# Fitting a helical minibinder to a DUF1508 protein

The surface this binder covers is a patch of strands and loops on a bacterial DUF1508 domain-containing protein. It mixes charged and polar side chains with a few nonpolar ones. The binder has 83 residues and meets the patch with helices 1 and 3.

Target sequence: MGKFVIRETKTGVKFDLKATNGEVILTSEVYSGEAACKKGIESVKKNAPAAAVENQTVEGYTVQKHPKFEIYADKAGEFRFRLKATNGEIIGVSEGYKALKSAENGIASVQKNAPDAEVVKE

Starting binder: NIFILYIKTLEVMLQTLIDLRAARAPPRISRRYIRRYSRIAQAYARAAEADRDPENRELVREVNQTIDRIENVMEFILEEIAQ

All structures and outcomes here are computed predictions, not measurements. Each trial makes one mutation in the working design, the best variant up to that point, and compares the two.

## Trial 1: E62N

Binder Glu62, on helix 3, hydrogen-bonds to target Thr11 and rests against target Val30. If we introduce E62N, should we expect the binder to improve?

No, expect a steep decline. The variant has no reliably predicted placement on the target. Asparagine can still form hydrogen bonds, but it is shorter and neutral, so the position probably needs glutamate's reach, its charge, or both.

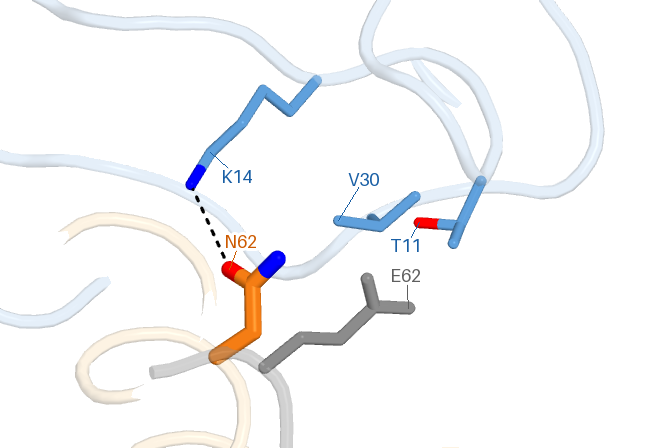
E62N, with the old side chain gray, the new one orange, and target Thr11, Lys14 and Val30 blue. In every panel, a dashed line is a polar contact in that particular model; the text follows the consensus of the predictions, so the two can differ.

## Trial 2: N72H

Binder Asn72, on helix 3, hydrogen-bonds to target Lys84 and the backbone of target Gly88, and lies against target Ile90. Does N72H make this a weaker binder?

Yes, it is predicted to be much weaker, and its position on the target becomes uncertain. Histidine's larger ring probably cannot reproduce the hydrogen-bond geometry of the compact amide.

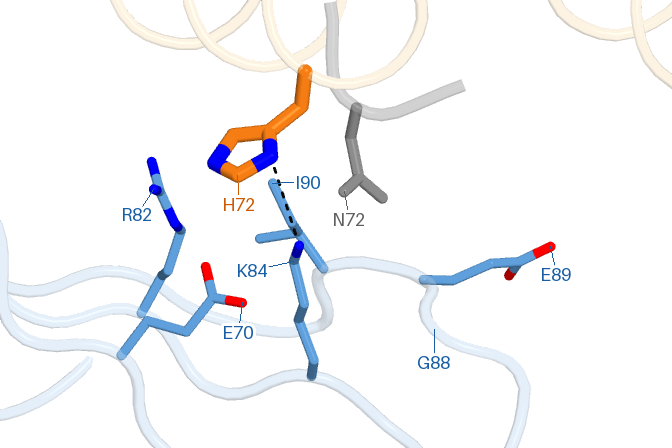
N72H beside target Lys84, Gly88, Glu89 and Ile90.

## Trial 3: E58S

Binder Glu58, on helix 3, forms a salt bridge with target Arg7. Is E58S predicted to strengthen or weaken binding?

It is predicted to weaken binding greatly, and no dependable complex emerges. Serine is short and uncharged, so loss of the pairing with the target's arginine is a likely cause.

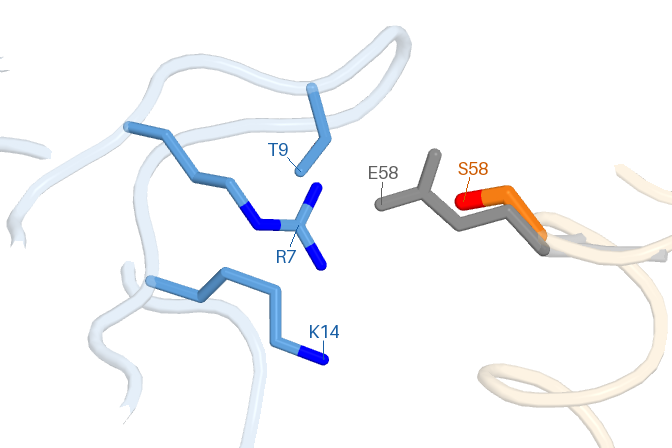
E58S laid onto the working design's pose, near target Arg7, Thr9 and Lys14.

## Trial 4: E62L

This mutation puts leucine in place of binder Glu62, the partner of target Thr11 and Val30. How does the variant compare with the working design in affinity?

It is predicted to fall far short, with no settled binding geometry. Leucine could offer nonpolar contact, but its side chain cannot hydrogen-bond. Together with E62N, this suggests that neither a short amide nor a hydrocarbon can stand in for a long acidic side chain.

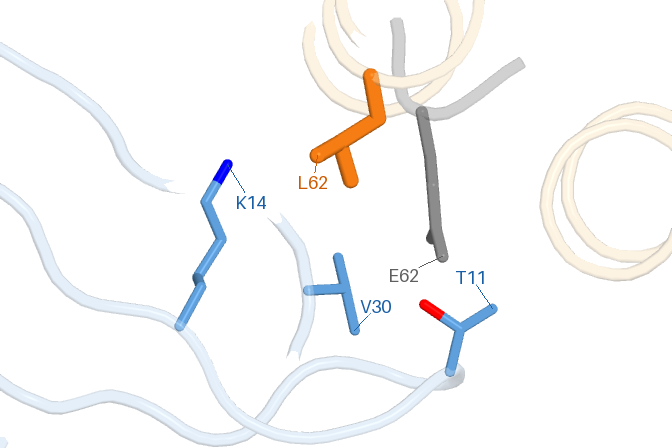
E62L with target Thr11, Lys14 and Val30.

## Trial 5: Q65R

Binder Gln65, on helix 3, only grazes target Ser28 and Val93. Imagine a binder that differs from the working design only by Q65R. How would its affinity compare?

Its predicted affinity is much lower, and how it would dock is unclear. The light original contacts do not explain so large an effect, though arginine's size or charge may fit poorly here.

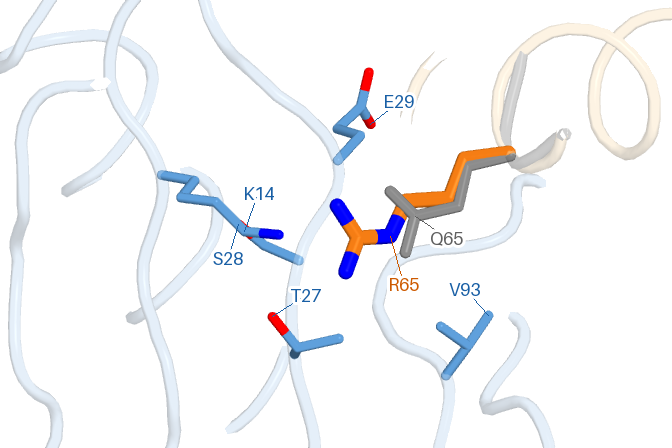
Q65R overlaid on the working design's pose, among target Lys14, Ser28, Glu29 and Val93.

## Trial 6: R69L

Binder Arg69, on helix 3, lies against target Glu29. Is it correct to say that R69L outperforms the working design?

No, it is predicted to underperform by a wide margin and cannot be placed with confidence. Leucine removes a positive charge next to an acidic target residue, which probably costs a useful attraction.

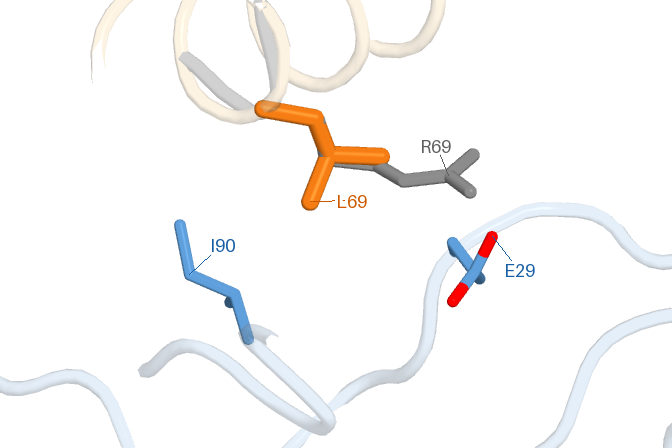
R69L laid onto the working design's pose, beside target Glu29 and Ile90.

## Trial 7: E58Q

Here glutamine replaces binder Glu58, the salt-bridge partner of target Arg7. Should we expect E58Q to improve the binder?

No, expect a large decline, with no trustworthy arrangement of the two proteins. Glutamine keeps nearly all of glutamate's shape but loses its charge. Since serine also fares badly, negative charge seems to be what the starting binder needs here.

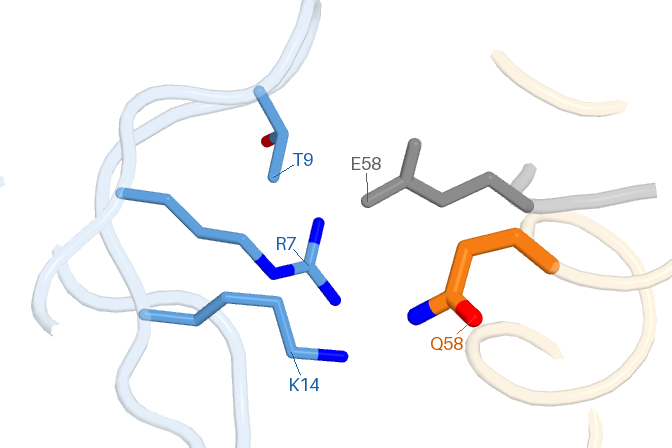
E58Q with target Arg7, Thr9 and Lys14.

## Trial 8: D68N

Binder Asp68, on helix 3, makes only glancing contact with target Ile90. Would D68N make the binder weaker?

Yes, far weaker in the prediction, which leaves the binding mode unresolved. That slight contact does not account for the loss. The mutation mainly removes a negative charge, so an electrostatic effect is possible.

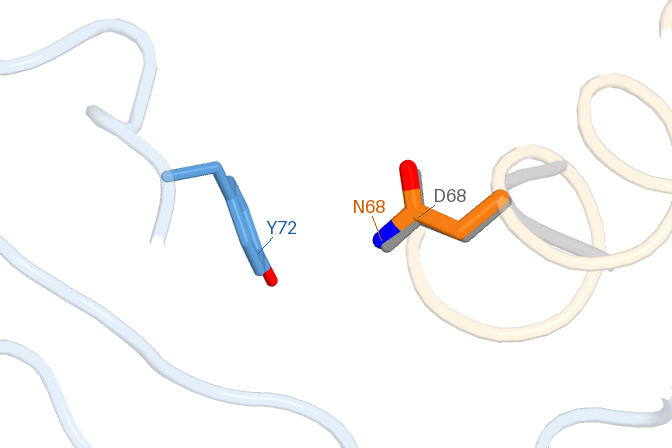
D68N superimposed on the working design's pose, with target Tyr72.

## Trial 9: L59Q

Binder Leu59, on helix 3, just brushes target Thr11. Is L59Q expected to strengthen or weaken binding?

It is expected to weaken binding sharply, and the modelled complex is unreliable. Direct contact explains little. Leucine may help hold the binder's helices together, a job less suited to polar glutamine.

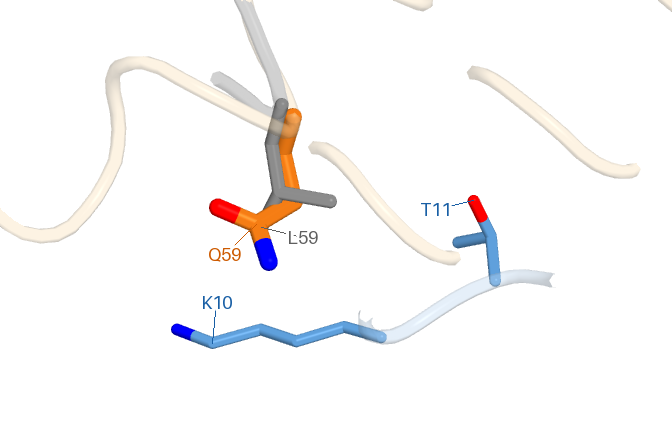
L59Q laid onto the working design's pose, near target Lys10 and Thr11.

## Trial 10: I4S

Binder Ile4, on helix 1, sits against target Thr11. How does I4S compare with the working design in affinity?

Its predicted affinity falls far below, and it finds no convincing seat on the target. Small, polar serine probably cannot supply the nonpolar surface that isoleucine offers the threonine. The starting binder remains the working design.

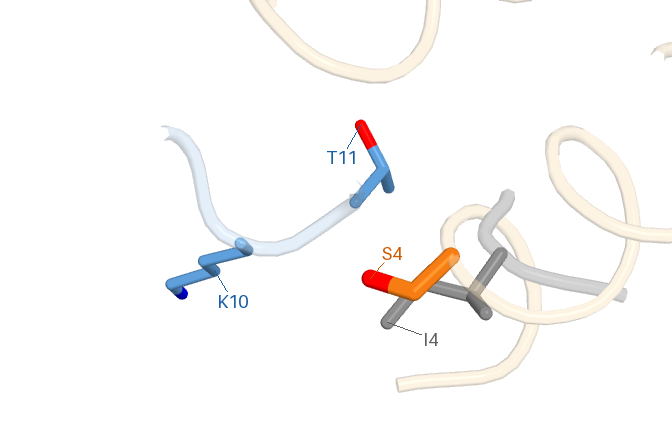
I4S beside target Lys10 and Thr11.

## Trial 11: I18R

Binder Ile18, on helix 1, has no consistent contact with the target. Imagine changing only this residue, to arginine. How would the affinity compare?

Predicted affinity is much higher. Binder Arg18 forms salt bridges with target Glu29 and Glu89 and also lies along the latter. Elsewhere, binder Glu62 gains a salt bridge with target Lys14. The long, positive side chain reaches acidic groups that isoleucine cannot pair with, and this probably steadies the wider interface. I18R is carried forward into the working design.

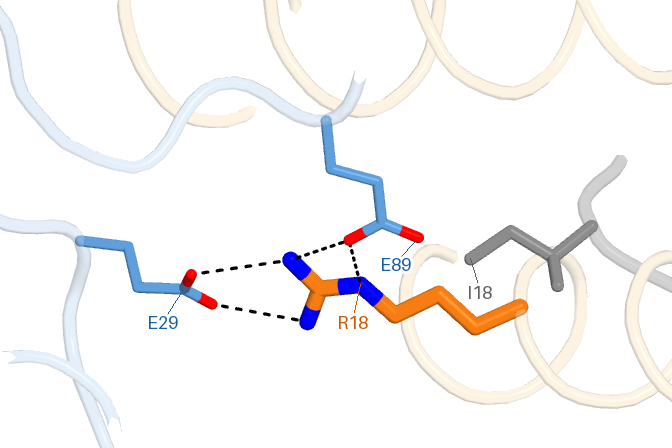
I18R with target Glu29 and Glu89.

## Trial 12: K8R

Binder Lys8, on helix 1, lightly touches target Thr11. Is it correct to say that K8R binds better than the working design?

No, it is predicted to bind less well. Binder Arg8 skims target Lys10 instead. The charge is unchanged, so arginine's bulkier tip, or its approach to a positive target residue, may be responsible, although such faint contacts are thin evidence. Lysine stays.

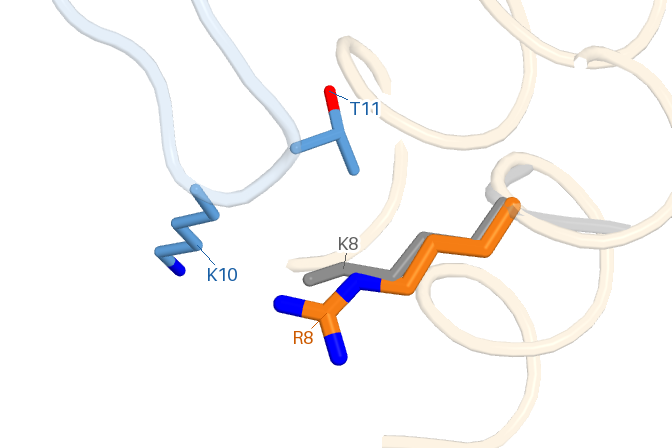
K8R near target Lys10 and Thr11.

## Trial 13: I7V

Binder Ile7, on helix 1, presses against target Thr11. If we introduce I7V, should we expect an improvement?

Yes, an improvement is expected. Binder Val7 touches the same threonine, so the contacts do not explain the gain. Valine keeps the branched, nonpolar character with one carbon fewer, which may let the target's loop settle more comfortably. I7V joins I18R in the working design.

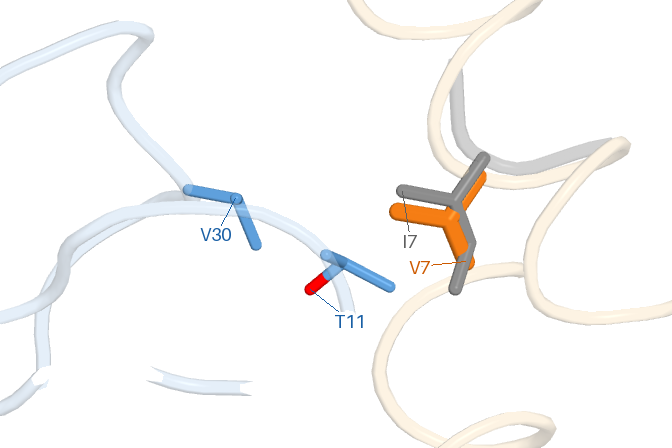
I7V with target Thr11 and Val30.

## Trial 14: E11M

Binder Glu11, on helix 1, rests on target Val30. Does E11M make this a weaker binder?

No, it is predicted to be stronger, in fact. Binder Met11 rests on the same valine. A flexible, nonpolar side chain probably suits that neighbour better than a carboxylate, which is costly to shield from water. The working design now also carries E11M.

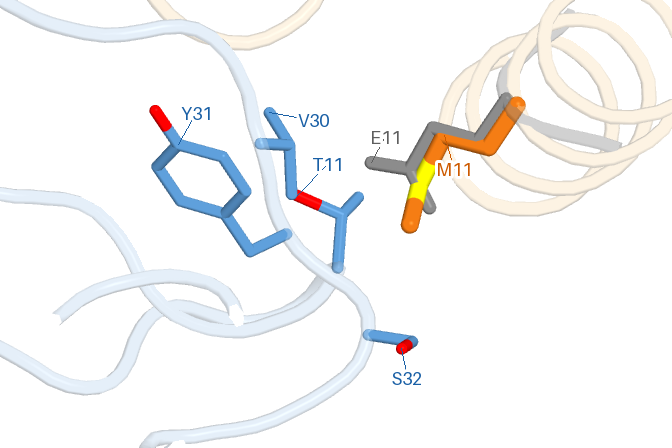
E11M among target Thr11, Val30, Tyr31 and Ser32.

## Trial 15: R21N

Binder Arg21, on helix 1, hydrogen-bonds to the backbone of target Asn87. Is R21N predicted to strengthen or weaken binding?

It is predicted to weaken binding severely. Binder Asn21 makes no lasting contact with the target, and the losses spread to helix 3. Binder Glu62 loses its salt bridge with target Lys14, binder Arg69 its hydrogen bond to the backbone of target Ile90, and binder Val73 its contact with target Glu89. Asparagine is probably too short to hold a link that helps position the whole binder. Arginine is kept.

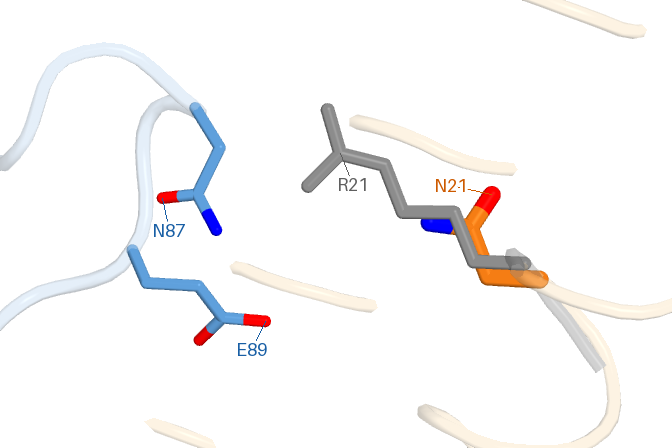
R21N beside target Asn87 and Glu89.

## Trial 16: I81D

Binder Ile81, near the end of helix 3, has no regular contact with the target. How does I81D compare with the working design in affinity?

The two match closely in the prediction. Binder Asp81 does not engage the target either, which probably explains why so different a side chain matters so little. The mutation is not carried forward.

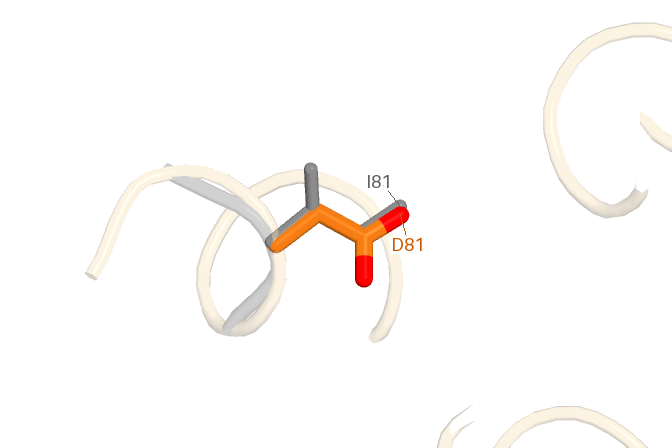
I81D, with no target residue close enough to be drawn.

## The design with I7V, E11M and I18R

The best design overall carries these three mutations, all on helix 1. It is predicted to bind far better than the starting binder, and its interface is modelled with confidence.

Final sequence: NIFILYVKTLMVMLQTLRDLRAARAPPRISRRYIRRYSRIAQAYARAAEADRDPENRELVREVNQTIDRIENVMEFILEEIAQ

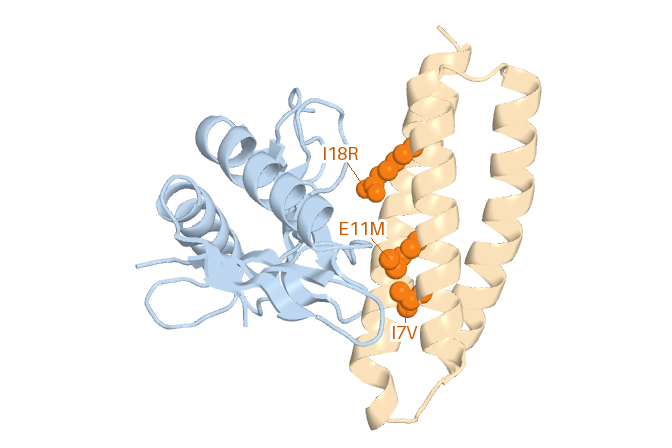
The whole final complex, with the target pale blue, the binder pale orange, and the side chains changed by I7V, E11M and I18R as orange spheres.

## What this target wants from a binder

The predictions favor long, positive side chains facing target Glu29 and the target loop from Asn87 to Ile90. Binder Arg18 pairs with target Glu29 and Glu89. Binder Arg69 pairs with target Glu29 and bonds to the loop's backbone, as does binder Arg21 to the backbone at target Asn87.

Around target Thr11 and Val30, they favor nonpolar side chains: binder Ile4, Val7 and Met11, with Leu59 nearby. At binder position 8, lysine is preferred to arginine.

On helix 3, they favor specific polar groups. Binder Glu62 engages target Thr11 and Lys14, while binder Asn72 bonds to target Lys84 and the Gly88 backbone. Binder Val73 adds packing against target Glu89, and binder Phe76 against target His66 and Gly88, though no trial varies either.

The predictions argue against shortening binder Arg21 or Arg69, replacing binder Gln65 with arginine or Asn72 with histidine, and making binder Ile4 or Leu59 polar. They also disfavor neutralizing Glu58, Glu62 or Asp68 in the starting binder, although of these only Glu62 is among the final design's main contacts. A residue that makes little contact is therefore not necessarily free to change.